# Substitutions in a minibinder against a bacterial transcriptional repressor

The target is a bacterial transcriptional repressor, possibly a single domain of it. Its binding site spans helices and adjoining loops, with several arginines, some neutral polar residues and a small nonpolar patch.

Target sequence: MQPNQIDMHDTADERLRRDGQRYTANRRALVDAMASADRPVTVIELIDVATGMPQSSAYRNLSVLEDAGVVRRLVTADDTARFELAEDLTGHHHHHLICEACGTVADIDVPTDLEDGVAAFAASIAKSHGFRIEHHRLDLIGVCPACSTAAR

Starting binder, 68 residues in two helices: SLRRWLLKRRLRQLKAVYAADKDDYDYTKREVEEYGGTESDKKEYKVLPKVIADIERQIAEAEEALAA

The two are predicted to dock like this:
């Protein structure tokens, strides 16, 4: 299925309703901002780029979206929370390159043959453990060029 | 002036955010106080007053700046 913003918002609305929550204009604005981002973003970045909402409102609405499974929260080495849309909303696997020193995060592409291998492995584990596997993540953790240079 | 125009735009943004969060608070308050509320409602009921107060304060500050 090819993801688009209309399908994404309908799914977000449904998940919020299951949680006893409503898909307000504020929550829609945050989803739109994250859909436009090319990487996980901080609350400050969301406010600066897309919504203009007070920090307290943004954190509260993101918490509701996270609880409903619409967004995913990442906390990295700098203890700054970053947010991205859940992969089954967008139809994209989220694989990250993370600097453990400064916490910068980039989305990375995983080669098709490696994705196929991970899928086959996940299927094997699902069978042997009786799981229904819904997601997988492959993150690479290291030190970015700036932090490598600064450590010298 | 450009400053007054930016303040008016900011005030419109704040009021739009406020309307949605206030409506969510009023709904949550009613659910908790009249029907007991879900655990989600109870969590929201504790934190939304602070969020609402913060937005109201920012609106008041913007209105005061426009009156000056």
């Amino acid at each position: 299925m090819q993801p688009n913003q209309i399908d994404m918002h309908d799914t977000a609305d449904e998940r919020l309703r299951r949680d006893g929550q409503r898909y307000t204009a504020n929550r829609r604005a945050l989803v739109d901002a994250m859909a436009s981002a090319d990487r996980p973003v901080t609350v400050i970045e969301l406010i600066d780029v897309a919504t203009g909402m007070p920090q307290s409102s943004a954190y509260r609405n993101l918490s509701v979206l996270e609880d409903a499974g619409v967004v995913r929260r990442l906390v990295t080495a700098d203890d700054t929370a970053r947010f991205e849309l859940a992969e089954d909303l967008t139809g994209h696997h989220h694989h990250h390159l993370i600097c453990e020193a400064c916490g910068t995060v980039a989305d990375i592409d995983v080669p098709t043959d490696l994705e196929d291998g991970v899928a086959a492995f996940a299927a094997s584990i699902a069978k042997s453990h009786g799981f229904r596997i819904e997601h997988h993540r492959l993150d690479l953790i290291g030190v970015c060029p700036a932090c490598s240079t600064a450590a010298r | 002036s450009l400053r007054r125009w930016l303040l008016k735009r900011r005030l419109r943004q704040l009021k739009a955010v406020y309307a949605a969060d206030k409506d969510d608070y009023d709904y949550t308050k009613r659910e908790v106080e009249e029907y007991g509320g879900t655990e989600s409602d109870k969590k929201e009921y504790k934190v939304l007053p602070k969020v609402i107060a913060d937005i109201e304060r920012q609106i008041a500050e913007a209105e005061e700046a426009l009156a000056a």

The effects described here are predictions, plausible but untested, since both structures and outcomes are computed rather than measured. Each design is made from, and compared with, the best design so far, called the template.

(1) V17L lengthens a valine in binder helix 1 that rests against target M53 and P54 and hydrogen-bonds through its backbone to target N26. Following V17L, predicted binding to the target is greatly reduced. The variant cannot be placed reliably on the target, perhaps because leucine's shape suits this patch poorly. The starting design remains the template.

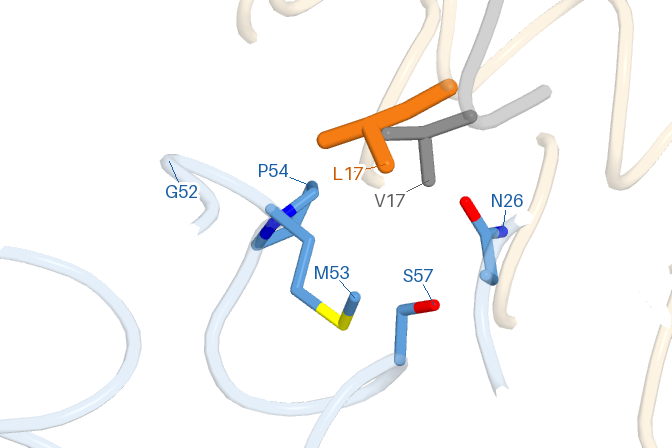
V17L with target N26, M53 and P54, showing the old side chain in gray, the new one in orange and target residues in blue. Here and below, any dashes link polar atoms that lie close in one sampled model; the text goes by what most predictions agree on, which may be fewer bonds.

(2) E44D shortens a glutamate in binder helix 2 that forms a salt bridge with target R60. The E44D variant is predicted to bind the target better. Aspartate keeps the salt bridge and adds a hydrogen bond to target Q21, and its shorter side chain may lose less freedom on binding. This design becomes the template.

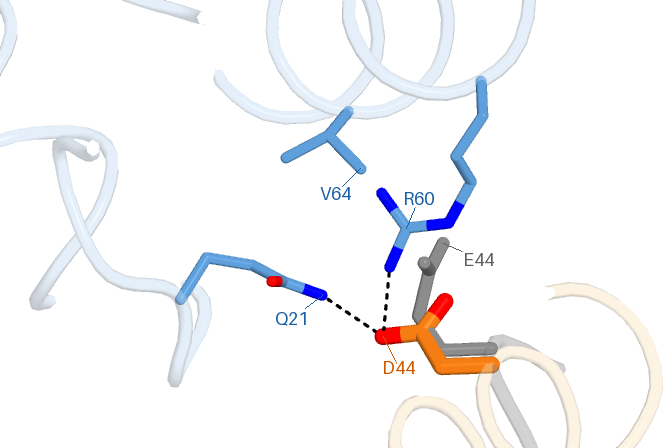
E44D with target Q21, R60 and V64.

(3) V47D puts an acid in place of a helix 2 valine that only grazes target R60. Following V47D, the modelled complex shows essentially unchanged binding. The aspartate finds no lasting partner, suggesting that mere proximity to an arginine does not secure a salt bridge. The template keeps V47.

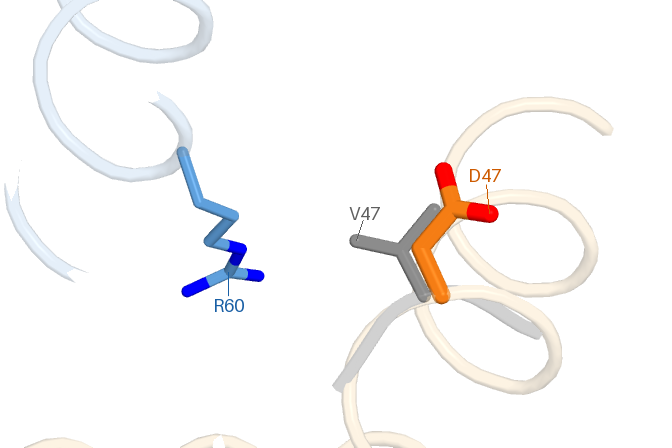
V47D beside target R60.

(4) D44Y exchanges the aspartate that contacts target Q21 and R60 for an aromatic residue. When introduced into this binder, D44Y has little predicted effect on binding. Tyrosine lies against target R60, S63 and V64, and hydrogen-bonds to target S63 and D67 and the backbone of S63 and V64. Binder V51 also gains contact with target R60. These interactions may offset the lost salt bridge, but the template keeps D44.

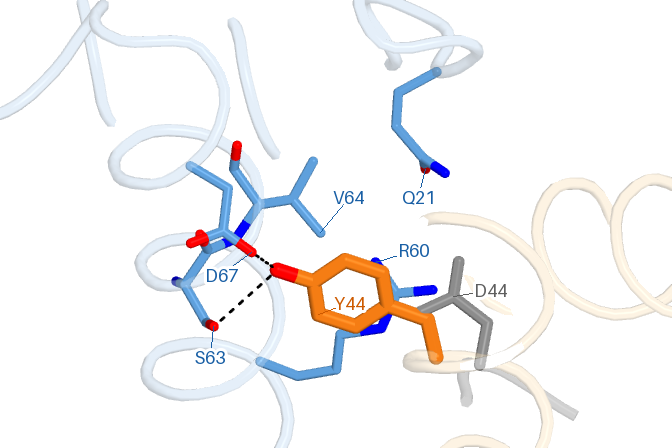
D44Y with target Q21, R60, S63, V64 and D67.

(5) D21S shortens and neutralizes a helix 1 aspartate that hydrogen-bonds to target N26, S57 and N61. Following D21S, computed binding falls sharply. No dependable binding geometry emerges, probably because a short hydroxyl side chain cannot span the partners that the carboxylate joins. D21 stays.

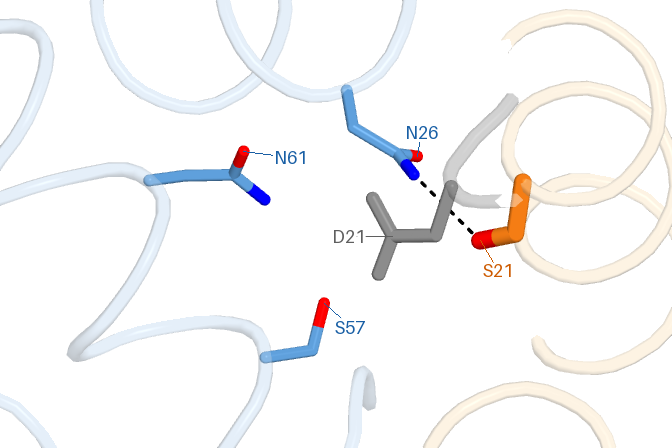
D21S with target N26, S57 and N61.

(6) V17K introduces a long, charged side chain where the template's valine touches target N26 and M53 and makes a backbone hydrogen bond to the former. The V17K variant is predicted to bind far worse. Its position on the target is uncertain, though a charge beside the nonpolar patch is plausibly costly. The substitution is dropped.

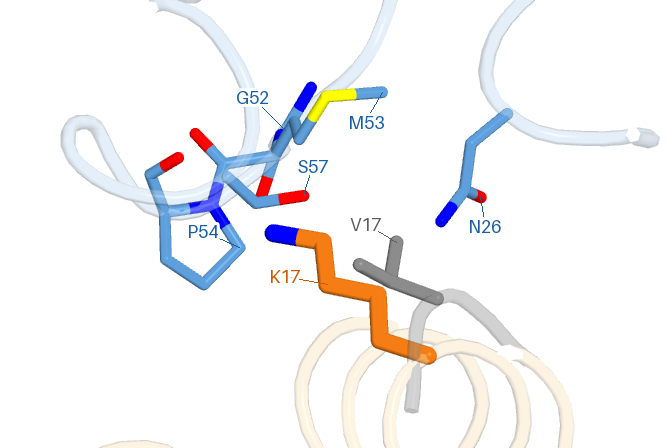
V17K laid onto the template's pose, with target N26, M53 and P54.

(7) D54T replaces a helix 2 aspartate that hydrogen-bonds to target S56. Following D54T, the modelled complex shows severely impaired binding. Threonine only brushes that serine, and probably lacks the reach and charge that make aspartate a good acceptor for its hydroxyl. The template retains D54.

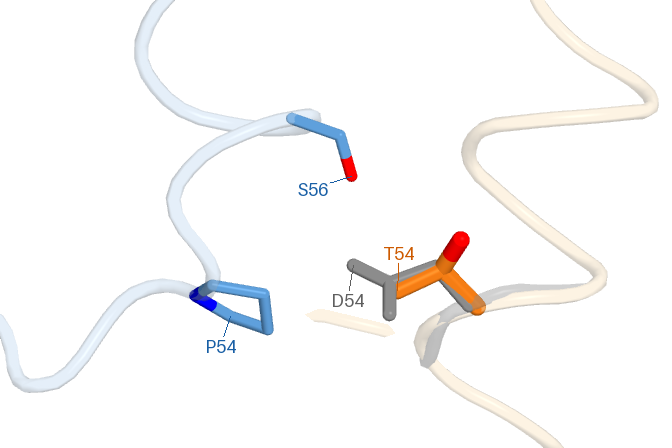
D54T with target P54 and S56.

(8) A20V enlarges a helix 1 alanine that sits against target N26. When introduced into this binder, A20V improves predicted binding. Valine covers both target T24 and N26, likely filling space that alanine leaves open. Elsewhere, binder T38 in the loop meets target D19 and hydrogen-bonds to its backbone, while binder D44 gains a salt bridge with target R27. This design becomes the template.

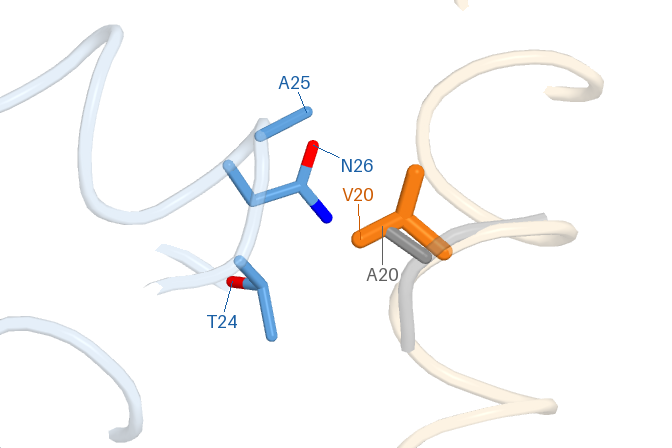
A20V with target T24, A25 and N26.

(9) L48A trims a helix 2 leucine that lies against target R60. Following L48A, predicted binding is enhanced. Alanine still touches that arginine, and binder D44 loses its salt bridge with target R27, so the contacts do not readily explain the gain. The smaller residue may give target R60 more room. L48A is carried forward.

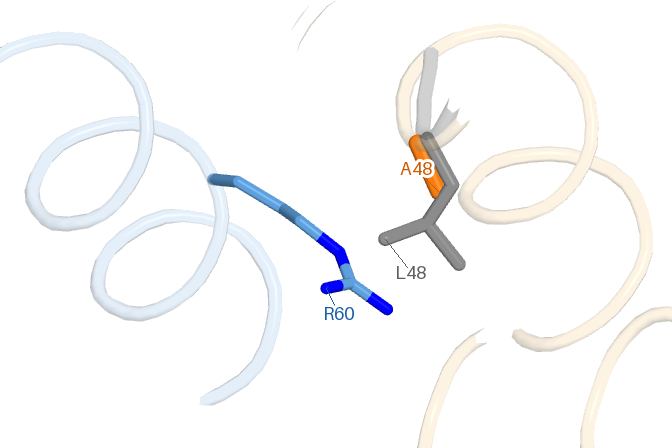
L48A beside target R60.

(10) D24Q neutralizes and lengthens a helix 1 aspartate that forms salt bridges with target R22, R27 and R60 and touches target T24. The D24Q variant is expected to bind much worse. No trustworthy arrangement of the complex results, presumably because an amide cannot balance the clustered positive charges. D24 is retained.

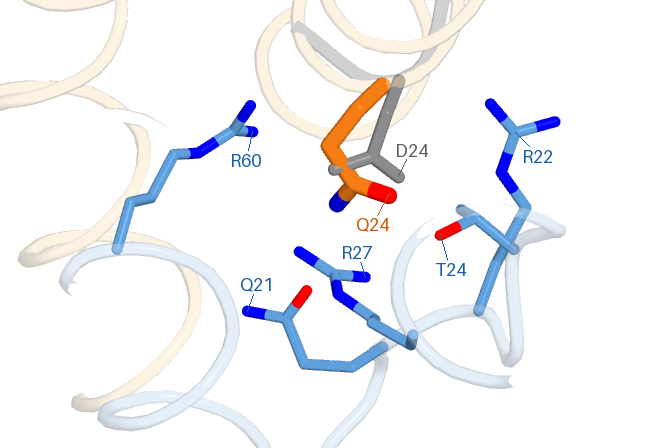
D24Q laid onto the template's pose, with target R22, T24, R27 and R60.

(11) I52L alters the branching of a helix 2 residue with no persistent target contact. Following I52L, the complex shows about the same computed binding. Leucine skims target R60, binder S40 shifts its packing from target D19 to Q21, and binder K43 gains a hydrogen bond to target S63. These adjustments appear to matter little, and the template is unchanged.

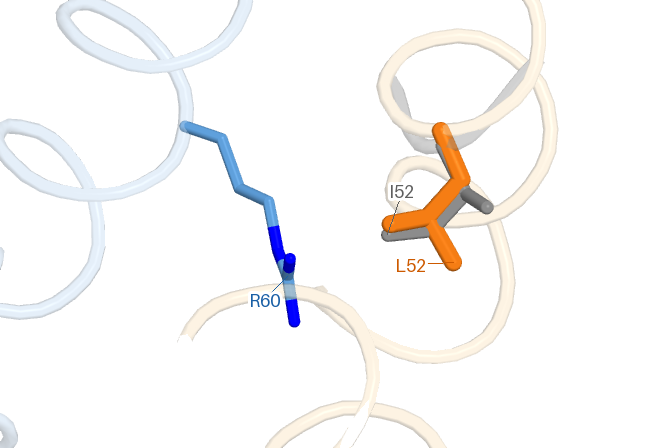
I52L near target R60.

(12) D41Q replaces a helix 2 aspartate in marginal contact with target G20 and Q21. When introduced into this binder, D41Q has no appreciable effect on predicted binding. Glutamine settles against target G20 and hydrogen-bonds to its backbone, but binder D21 loses a salt bridge with target R60. Gain and loss may cancel, and D41 stays.

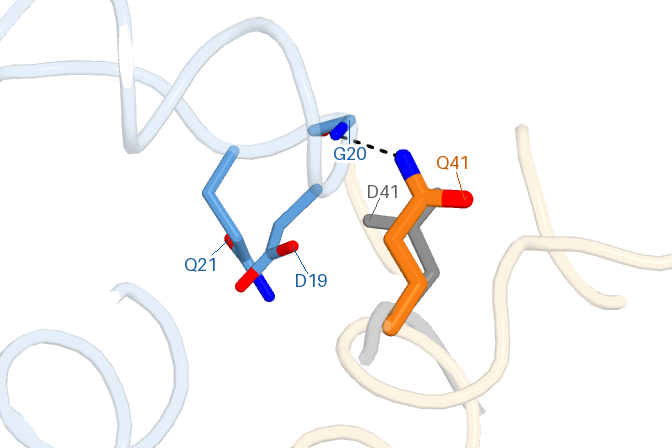
D41Q with target D19, G20 and Q21.

(13) A65E adds a charge near the end of helix 2, where alanine makes no stable contact with the target. Following A65E, modelled binding is practically unaltered. Glutamate likewise finds no partner, consistent with a position outside the interface. It is not adopted.

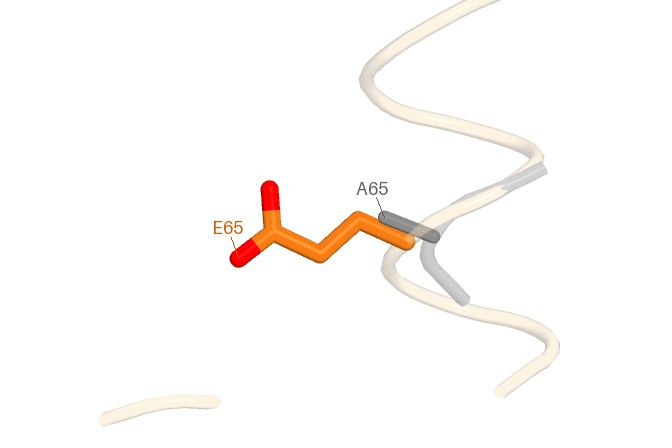
A65E, with no target residue close enough to be drawn.

(14) D21E extends the aspartate that hydrogen-bonds to target N26, S57 and N61 and, in this template, pairs with target R60. The D21E variant is predicted to bind far worse. Glutamate gives up those partners for salt bridges with target R22 and R27. Charge alone is apparently insufficient, and the original network seems to require aspartate's length. The template keeps D21.

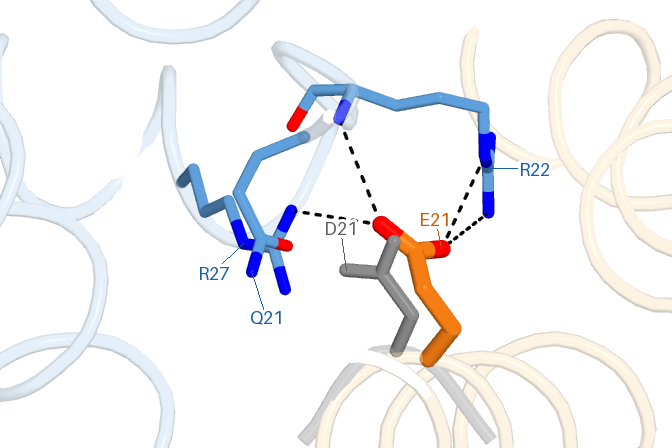
D21E with target Q21, R22 and R27, the template binder laid onto the variant's pose.

(15) D24F substitutes an aromatic ring for the aspartate lying against target T24 and paired with target R22, R27 and R60. Following D24F, the complex shows greatly impaired predicted binding. The binder has no well-defined placement. Since glutamine fares similarly, the missing negative charge is a likely common cause, although added size may contribute. D24 stays.

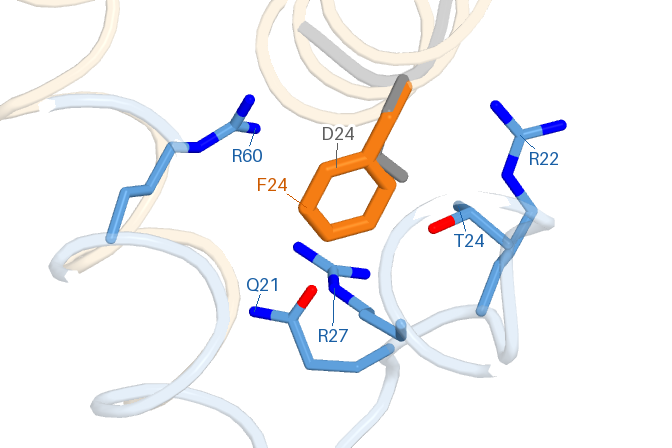
D24F laid onto the template's pose, with target R22, T24, R27 and R60.

(16) I55S puts a small polar residue in place of a helix 2 isoleucine that lightly contacts target P54 and S57. When introduced into this binder, I55S leaves expected binding much as it is. Serine keeps only a glancing contact with target P54, suggesting that the larger side chain adds little to the interface. The template is unchanged.

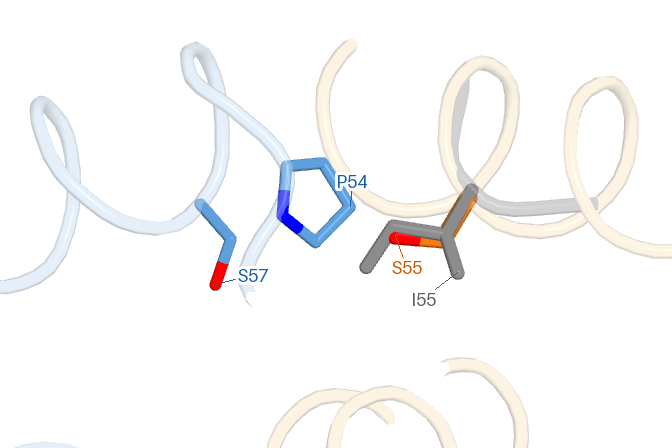
I55S with target P54 and S57.

(17) Y27Q removes a helix 1 aromatic ring that rests on target R22. Following Y27Q, predicted binding is strongly reduced. The complex cannot be modelled with confidence. Tyrosine probably offers the arginine a broad, flat surface that flexible glutamine cannot, and Y27 is retained.

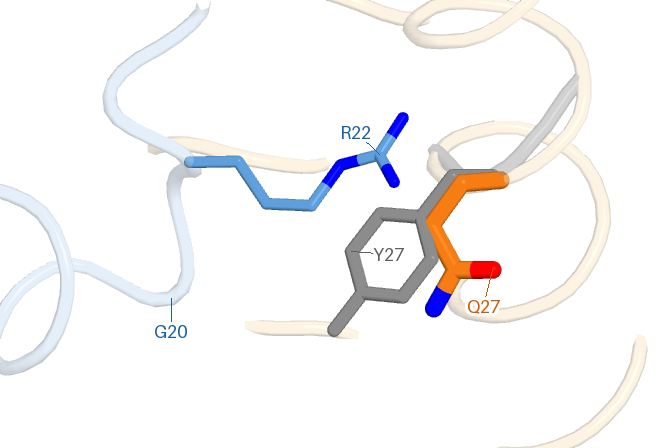
Y27Q laid onto the template's pose, with target G20 and R22.

(18) V17F enlarges the valine that contacts target M53 and P54 and bonds through its backbone to target N26. The F17 side chain is aromatic, and the variant is predicted to bind about as well. Phenylalanine preserves these contacts and reaches target G52. Binder Q13 gains a hydrogen bond to the backbone of target T51, while binder L14 loses contact with target P54. Size alone therefore cannot explain the leucine and lysine results, obtained in earlier templates; a flat ring may fit where they do not. V17 stays.

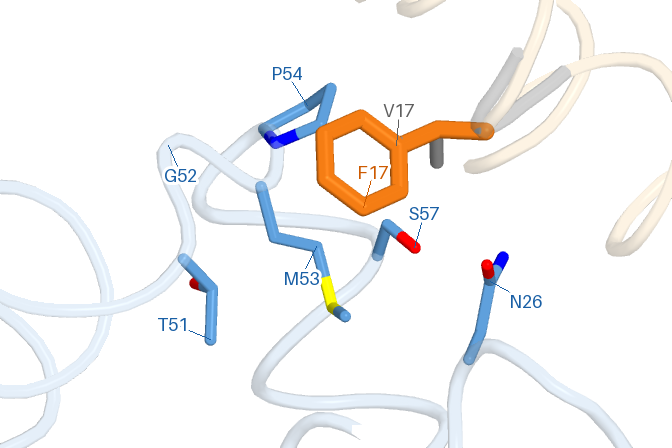
V17F with target N26, T51, G52, M53 and P54.

The best design overall is A20V+E44D+L48A, which has a confidently modelled interface and is predicted to bind far better than the start.

Final sequence: SLRRWLLKRRLRQLKAVYAVDKDDYDYTKREVEEYGGTESDKKDYKVAPKVIADIERQIAEAEEALAA

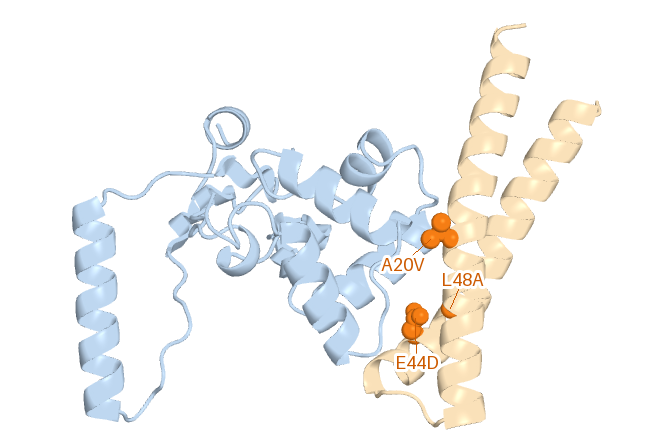
The final complex, with the target in pale blue, the binder in pale orange and the side chains of A20V+E44D+L48A as orange spheres.

Above all, the predictions favor precisely placed aspartates on the binder: D21 for target N26, S57, N61 and R60, D24 for target R22, R27 and R60, and D54 for target S56. At binder position 44, aspartate is preferred to glutamate, while tyrosine does about as well as aspartate through different contacts.

Around these acids, the predictions favor tyrosine at binder position 27 against target R22, valine at 20 over target T24 and N26, and alanine at 48 beside target R60. Binder position 17 takes valine or phenylalanine on the patch formed by target M53 and P54, and binder positions 41, 47, 52, 55 and 65 tolerate the substitutions tried. The predictions argue against leucine or lysine at 17, glutamine at 27, removing the carboxylate at 21, 24 or 54, and lengthening D21 even when its charge is preserved.